Interviewer: The target is a cupin type-1 domain-containing protein, with this sequence: MAIIILKPGGIRQPHWHPFAWEMNFVVSGKAEWSVVGTSGQHDSFIAKAGDLVFVPRGYFHYFANADKYEDLKVLIVFNSGLAVSADDIGIVASLNGIPTDILAASFNMPKAYFDKLPRNLTQTSIILRNGAKP

The starting minibinder is: GSFQFFVFVINVNGIGGDTERVVKIVALILALLFKYIDDGEMNQEFFEEIAELVSEVIREASERPDMDDEELAEFIVRKVERFLPRYFQ

The two are predicted to dock like this:
Amino acid sequence: MAIIILKPGGIRQPHWHPFAWEMNFVVSGKAEWSVVGTSGQHDSFIAKAGDLVFVPRGYFHYFANADKYEDLKVLIVFNSGLAVSADDIGIVASLNGIPTDILAASFNMPKAYFDKLPRNLTQTSIILRNGAKP
Amino acid sequence: GSFQFFVFVINVNGIGGDTERVVKIVALILALLFKYIDDGEMNQEFFEEIAELVSEVIREASERPDMDDEELAEFIVRKVERFLPRYFQ
Repeated sequence: MAIIILKPGGIRQPHWHPFAWEMNFVVSGKAEWSVVGTSGQHDSFIAKAGDLVFVPRGYFHYFANADKYEDLKVLIVFNSGLAVSADDIGIVASLNGIPTDILAASFNMPKAYFDKLPRNLTQTSIILRNGAKP
Repeated sequence: GSFQFFVFVINVNGIGGDTERVVKIVALILALLFKYIDDGEMNQEFFEEIAELVSEVIREASERPDMDDEELAEFIVRKVERFLPRYFQ
């Protein structure tokens, strides 16, 4: 169980949890979410105070503060007994772990675009929108 | 053959008054349910039923603002126990 507070411009980076589903309750503020799963299941939506958001086990997702001025506060509960906070596979770590020729083939784009991706980024769960102030 | 939409978000109607008290209610409900919910048992219908339980408890607690934290916790435990026999006995 955790409470996450995101300032305007804050993002919980795209990620998934191999071992747990999560139940989110928006305590205050406004969030944007995308959830991507199997069998064509996906959605992008706005959640606001009083909303429950369910993310099935292993579904890829992010959420971000969708408000310009107010903090976003979210209560998060996982159904795993152990290491749920350590059970976090983020998009940056995922892309850093795949050779750029494979990424290029996956996106049908020249390898040169992917050779420019930084490979040494610090692994963080919370990031900022480009141009956002800390 | 119909296709089915999975709903990832449900409003539980209850943020508008004592936010701290609502957070305690939701946290306790989910913590109690967490013990019994297996990853294979969570589905759309069950998510909808959890949302209904949360909404009901928030509404009922708002009608009894005189309950202190211990009374509120006992109230919530009884609501969750009555909910659980539908899924965990």

Where do they meet?

Designer: Mostly on the target's strands. A short binder strand makes backbone hydrogen bonds to target Leu52, flanked by bonds to Gly50 and Phe54. The binder's first helix lies across target Met23, Phe25, Val27, Leu75 and Val77, and the following loop reaches target Trp21 and Arg57. All structures and changes in binding here are predictions, not measurements.

Interviewer: The first candidate mutates the binder's leucine 30 to valine and aspartate 39 to serine. Does that reduce its hold?

Designer: Yes, the predicted hold is reduced. Position 30, in the first helix, keeps target Met23 and Val77 and adds Trp21. In the loop, Ser39 loses the salt bridge to target Arg57. Binder Asp38 takes it over, apparently without making up for the two mutations.

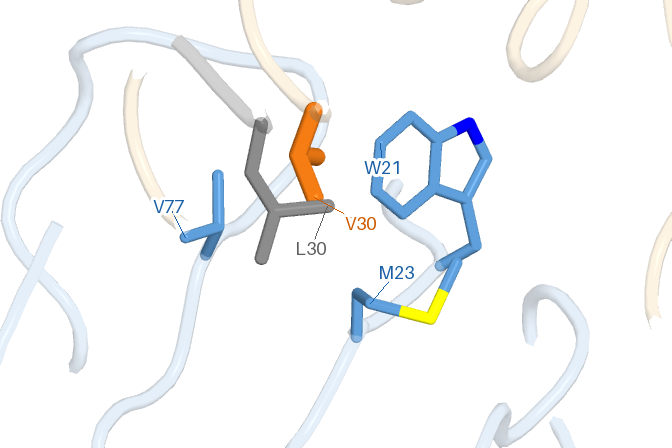
Leucine 30 to valine near target Trp21, Met23 and Val77, with the old side chain gray, the new one orange and target residues blue. In every panel, a dashed line is a polar contact in that particular model; a bond that most other predictions lack is treated as absent in the text.

Interviewer: Claim: leucine 30 to glycine, aspartate 39 to glutamate and phenylalanine 47 to arginine make a better binder. Agree or disagree?

Designer: Disagree; it is predicted to bind far worse, with no reliable placement. In the parent sequence, the best design so far, Phe47 of the second helix covers target Met23, Leu52 and Phe54. Putting a charge on that greasy patch while removing Leu30's side chain plausibly undoes the packing.

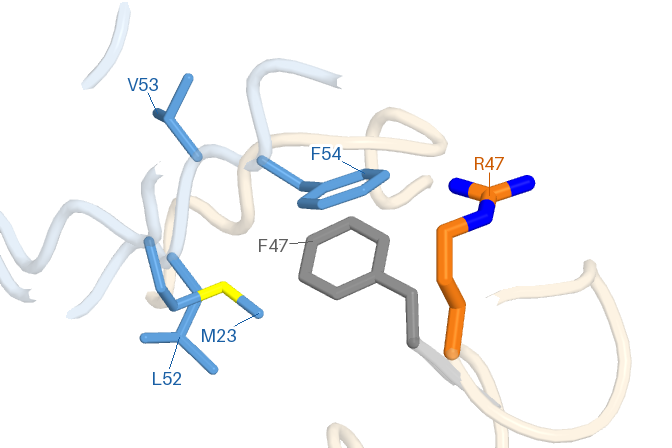
Phenylalanine 47 to arginine, laid onto the earlier pose, near target Met23, Leu52, Val53 and Phe54.

Interviewer: Are valine 22 to leucine, valine 26 to isoleucine and phenylalanine 34 to tryptophan favourable together?

Designer: No, they are predicted to be highly unfavourable, and the binder's position becomes uncertain. Both valines rest on target Phe25, and Phe34 meets target Val77, Phe78 and Asn79. Each mutation enlarges the same helix face, so crowding is a reasonable guess.

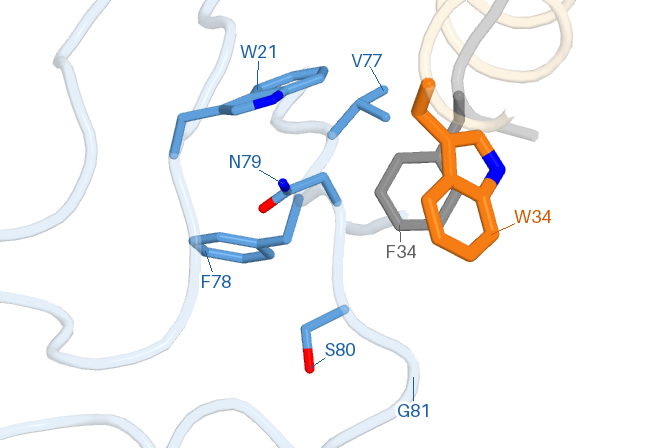
Phenylalanine 34 to tryptophan near target Trp21, Val77, Phe78 and Asn79.

Interviewer: Explain what phenylalanine 8 to aspartate, alanine 27 to isoleucine and aspartate 39 to asparagine do.

Designer: They severely impair predicted binding. Phe8, just before the binder's strand, sits against target Val35, Asp43, Phe45, Pro56 and Tyr59, whereas Asp8 only grazes Leu52. A carboxylate probably suits that largely nonpolar patch poorly. Uncharged Asn39 also loses target Arg57, though Ile27 adds Leu75 to its Met1 contact.

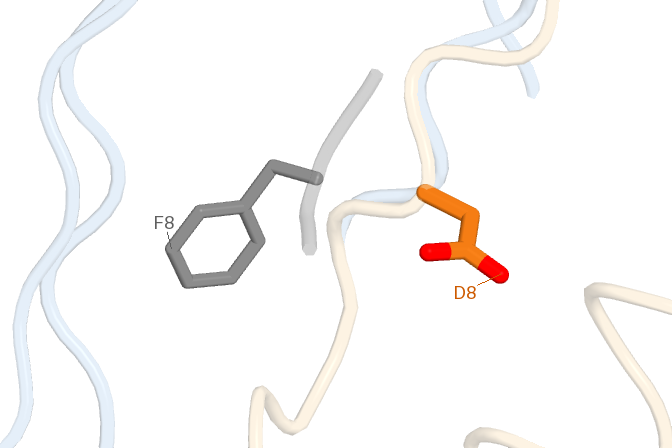
Phenylalanine 8 to aspartate, with the old binder laid onto the new pose and no target residue close enough to draw.

Interviewer: Should aspartate 39 to tryptophan with methionine 42 to threonine be considered a gain-of-binding variant?

Designer: No, a large loss is predicted, without a dependable pose. Tryptophan cannot form the salt bridge to target Arg57, and small, polar threonine likely covers target Trp21 and Phe54 less well than the loop's methionine does.

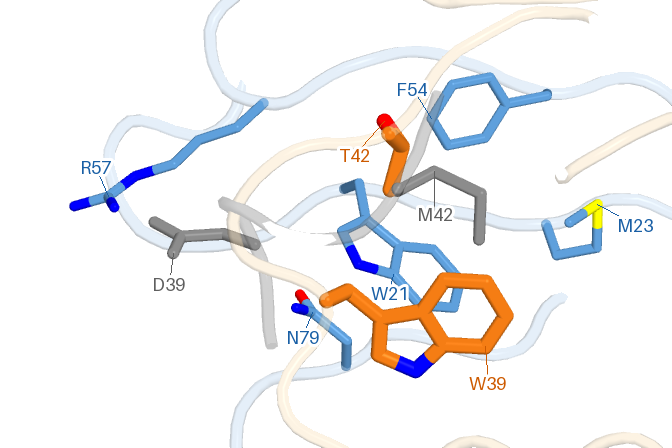
Aspartate 39 to tryptophan and methionine 42 to threonine, laid onto the earlier pose, near target Trp21, Phe54 and Arg57.

Interviewer: Do leucine 30 to asparagine and phenylalanine 34 to tyrosine loosen the hold?

Designer: Yes, the modelled hold is far weaker, and no clear arrangement emerges. Both add polar groups to the helix face over target Met23 and Val77, where they may lack hydrogen-bond partners.

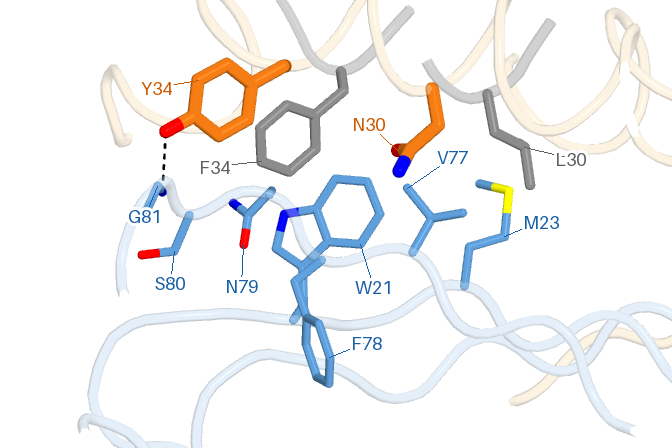
Phenylalanine 34 to tyrosine and leucine 30 to asparagine near target Trp21, Met23, Val77 and Asn79.

Interviewer: Claim: valine 9 to phenylalanine with isoleucine 37 to leucine beats the parent sequence. Agree?

Designer: Disagree; it is expected to bind worse. In the strand, Val9 contacts target Phe45, Asp51 and Val53, but Phe9 keeps only Asp51. Binder Phe8 switches its backbone bond from target Phe54 to Leu52, suggesting the ring pushes the strand out of register. Position 37 still touches target Trp21.

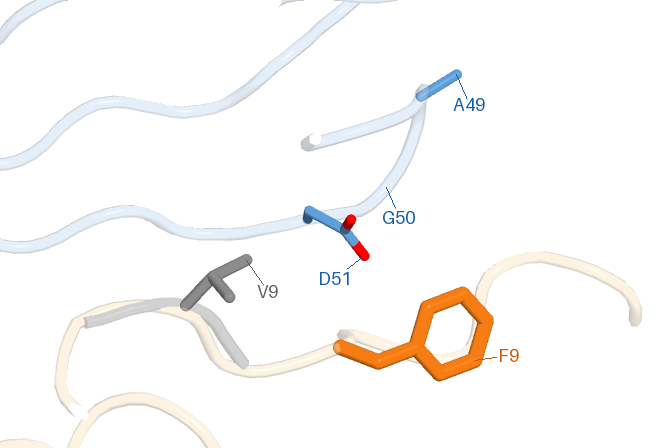
Valine 9 to phenylalanine near target Ala49, Gly50 and Asp51, with the old binder laid onto the new pose.

Interviewer: Is phenylalanine 8 to methionine with alanine 31 to leucine a favourable change?

Designer: It is predicted to be about neutral. The pose shifts: Met8 gives up the ring's packing and bonds to target Leu52 through its backbone, while binder Ile10 moves its bond to target Gly50. Leu31 in the helix reaches target Val77, and binder Val7 finds target Phe45, which may offset the losses. The parent sequence stays.

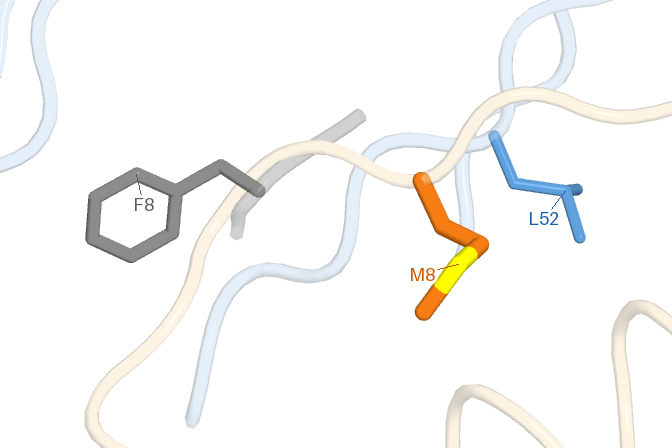
Phenylalanine 8 to methionine near target Leu52, with the old binder laid onto the new pose.

Interviewer: What do leucine 30 to phenylalanine and alanine 51 to histidine do to binding?

Designer: They greatly impair it in the prediction. Phe30 adds target Leu52 to its contacts, while His51, in the second helix, loses alanine's light touch on that residue. Binder Phe8 loses target Val35, Phe45 and its bond to Phe54, so the added bulk may displace the strand.

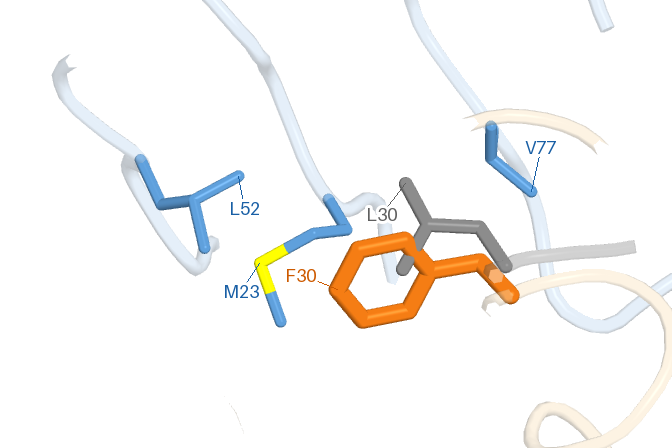
Leucine 30 to phenylalanine near target Met23, Leu52 and Val77.

Interviewer: Is valine 7 to isoleucine with glutamate 41 to aspartate a gain-of-binding variant?

Designer: Yes, it gains predicted binding, and both mutations carry forward into the new parent sequence. Neither loop position touches the target steadily before or after, so the contacts don't explain the gain.

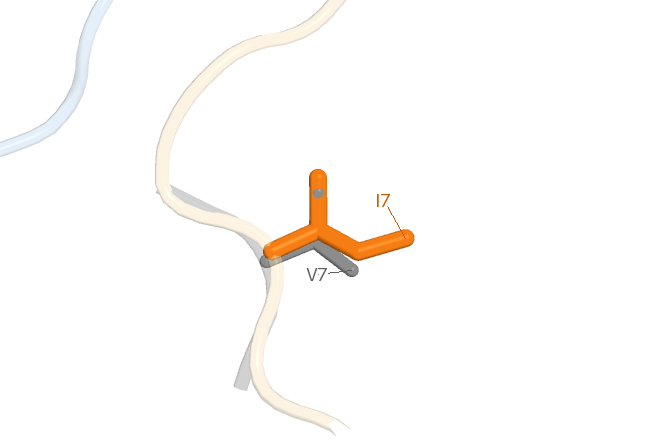
Valine 7 to isoleucine, with no target residue close enough to draw.

Interviewer: Do isoleucine 10 to leucine and methionine 42 to isoleucine reduce the hold?

Designer: No, the computed hold is about the same. Position 10 keeps its backbone bond to target Leu52, and Ile42 covers target Trp21 and Phe54 as methionine does. Both swaps preserve hydrophobic character, but neither is kept here.

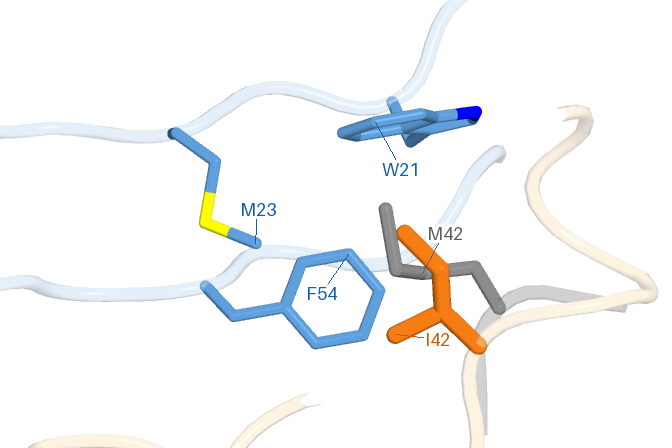
Methionine 42 to isoleucine near target Trp21, Met23 and Phe54.

Interviewer: Claim: isoleucine 10 to leucine with aspartate 38 to glutamate binds better. Agree or disagree?

Designer: Disagree; predicted binding is far worse. This time Leu10 loses the bond to target Leu52 and leans on Phe25 and Gly50, while binder Val12 loses target Phe25. Position 38 only brushes target Trp21 either way. Leu10 is tolerated in the previous candidate, so Glu38 or the combination may be responsible.

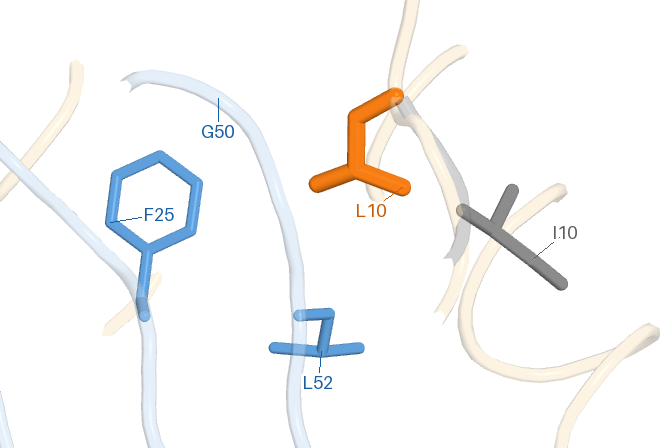
Isoleucine 10 to leucine near target Phe25, Gly50 and Leu52, with the old binder laid onto the new pose.

Interviewer: Would you call isoleucine 10 to methionine with phenylalanine 34 to tyrosine favourable?

Designer: No, the prediction is unfavourable. Met10 loses the backbone bond to target Leu52, perhaps because an unbranched side chain supports the strand less well. In the current parent sequence, Phe34 touches target Trp21, Met23, Val77, Phe78 and Asn79; Tyr34 keeps only Trp21 and Asn79.

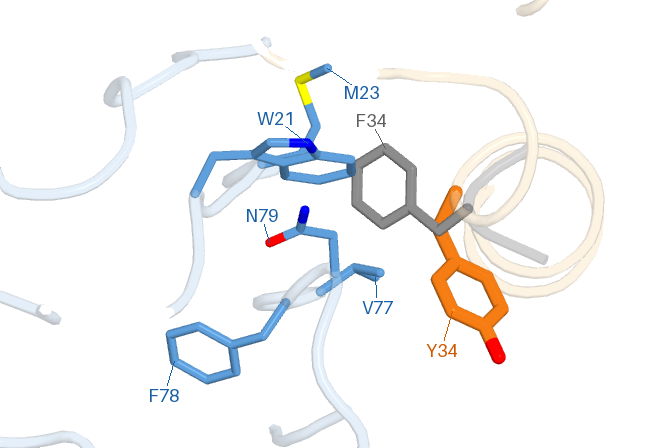
Phenylalanine 34 to tyrosine near target Trp21, Met23, Val77, Phe78 and Asn79.

Interviewer: Explain the effect of leucine 30 to isoleucine and alanine 51 to proline.

Designer: Modelled binding is badly impaired, and the placement is unreliable. Proline lacks the backbone hydrogen a helix needs, so it may distort the second helix near target Leu52. Isoleucine's branching could also alter the fit against target Met23 and Val77.

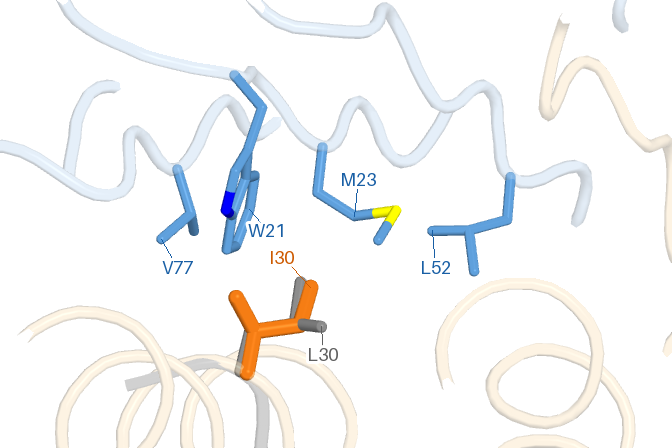
Leucine 30 to isoleucine near target Trp21, Met23, Leu52 and Val77.

Interviewer: Do alanine 31 to arginine and isoleucine 50 to methionine gain binding?

Designer: No, they are predicted to lose a great deal. Position 50, in the second helix, stays on target Met23, and position 31 trades a glancing contact with target Met1 for one with Val77. The strand slips, with binder Val9 losing target Phe45 and Val53. Arginine may be awkward beside this nonpolar surface.

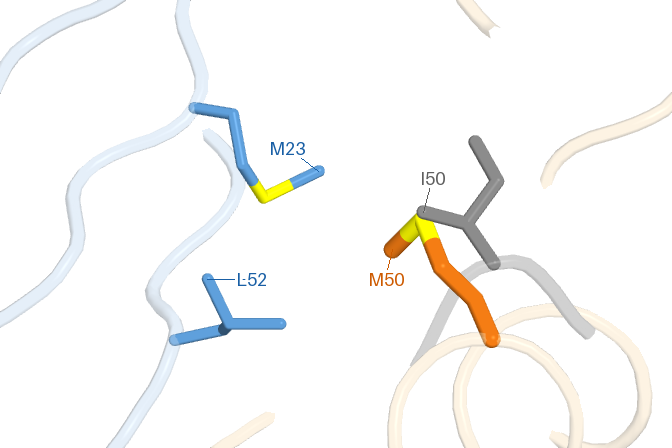
Isoleucine 50 to methionine near target Met23 and Leu52.

Interviewer: Do isoleucine 15 to valine, alanine 27 to isoleucine and aspartate 38 to asparagine weaken the hold?

Designer: Yes, the expected hold is much weaker, with no trustworthy pose. Valine shortens a loop side chain resting on target Phe25 and Gly50, isoleucine adds bulk against target Met1, and asparagine removes a charge near target Trp21. Their effects can't be separated.

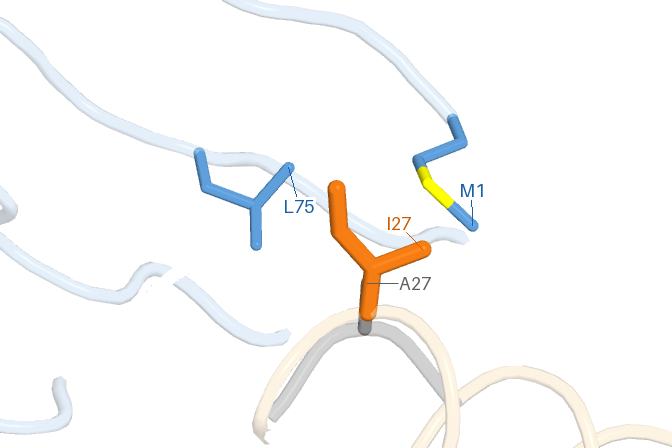
Alanine 27 to isoleucine near target Met1 and Leu75.

Interviewer: Claim: glutamine 4 to arginine, phenylalanine 34 to alanine and methionine 42 to isoleucine improve on the parent sequence. Agree?

Designer: Agree, it is predicted to bind far better, and all three carry forward. Ala34 keeps only target Trp21 and Asn79, but binder Ile37 gains backbone hydrogen bonds to both, and binder Leu30 reaches target Leu52. Removing the ring may let the helix and loop settle closer. Position 4 still only skims target Gln41, and position 42 keeps target Trp21 and Phe54. No candidate isolates which mutation matters.

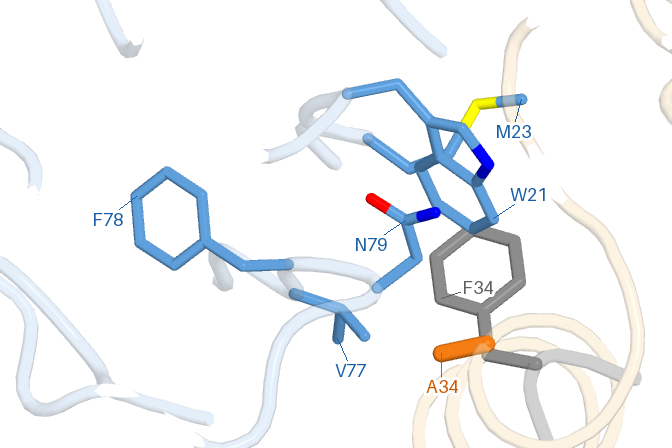
Phenylalanine 34 to alanine near target Trp21, Met23, Val77, Phe78 and Asn79.

Interviewer: Are valine 12 to threonine and leucine 33 to arginine favourable?

Designer: No, they are computed to be very unfavourable, leaving the pose in doubt. Val12, just past the strand, nestles against target Phe25 and Leu52, where threonine's hydroxyl is probably unwelcome. Leu33 hardly reaches target Trp21, so arginine there might instead disturb the binder's own fold.

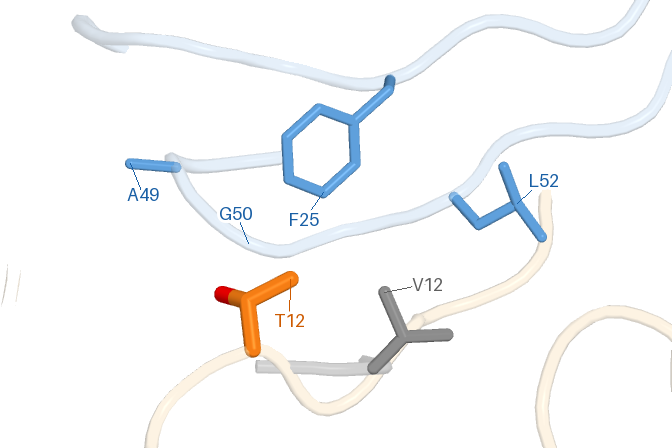
Valine 12 to threonine, laid onto the earlier pose, near target Phe25, Ala49, Gly50 and Leu52.

Interviewer: Which design is best overall?

Designer: The one carrying Arg4, Ile7, Ala34, Asp41 and Ile42, predicted to bind far better than the start, with a confidently modelled interface: GSFRFFIFVINVNGIGGDTERVVKIVALILALLAKYIDDGDINQEFFEEIAELVSEVIREASERPDMDDEELAEFIVRKVERFLPRYFQ

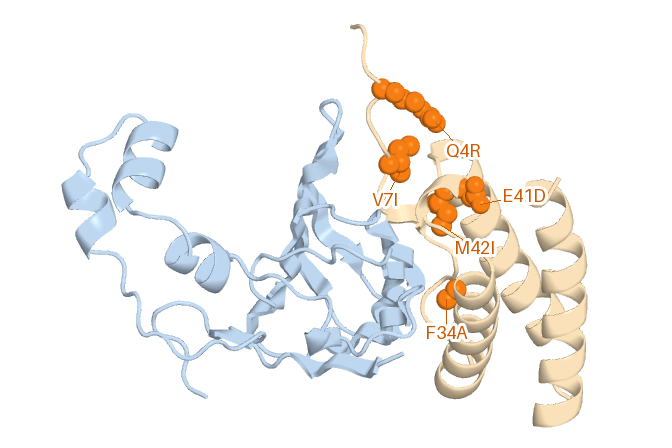
The whole final complex, with the target pale blue, the binder pale orange and side chains that differ from the start as orange spheres.

Interviewer: What does this target want from a binder?

Designer: The predictions favor a strand paired with target Gly50, Leu52 and Phe54, with compact, branched side chains at binder positions 9, 10 and 12. Binder Phe8 covers the patch around target Phe45, although methionine is tolerated alongside Leu31 in a shifted pose.

They also favor hydrophobic cover over target Met23, Phe25, Leu52, Phe54 and Val77, supplied by binder Val22, Val26, Leu30, Phe47 and Ile50. Near target Trp21 and Asn79, the best design has a small residue at 34, backbone bonds from Ile37 and a hydrophobic residue at 42, with Asp39 beside target Arg57.

Every candidate replacing binder Leu30 or Asp39 fares worse, though always with other mutations present. With the same caution, the predictions argue against polar or charged groups on the nonpolar face, larger rings at 34, extra bulk at 9 and proline in the second helix.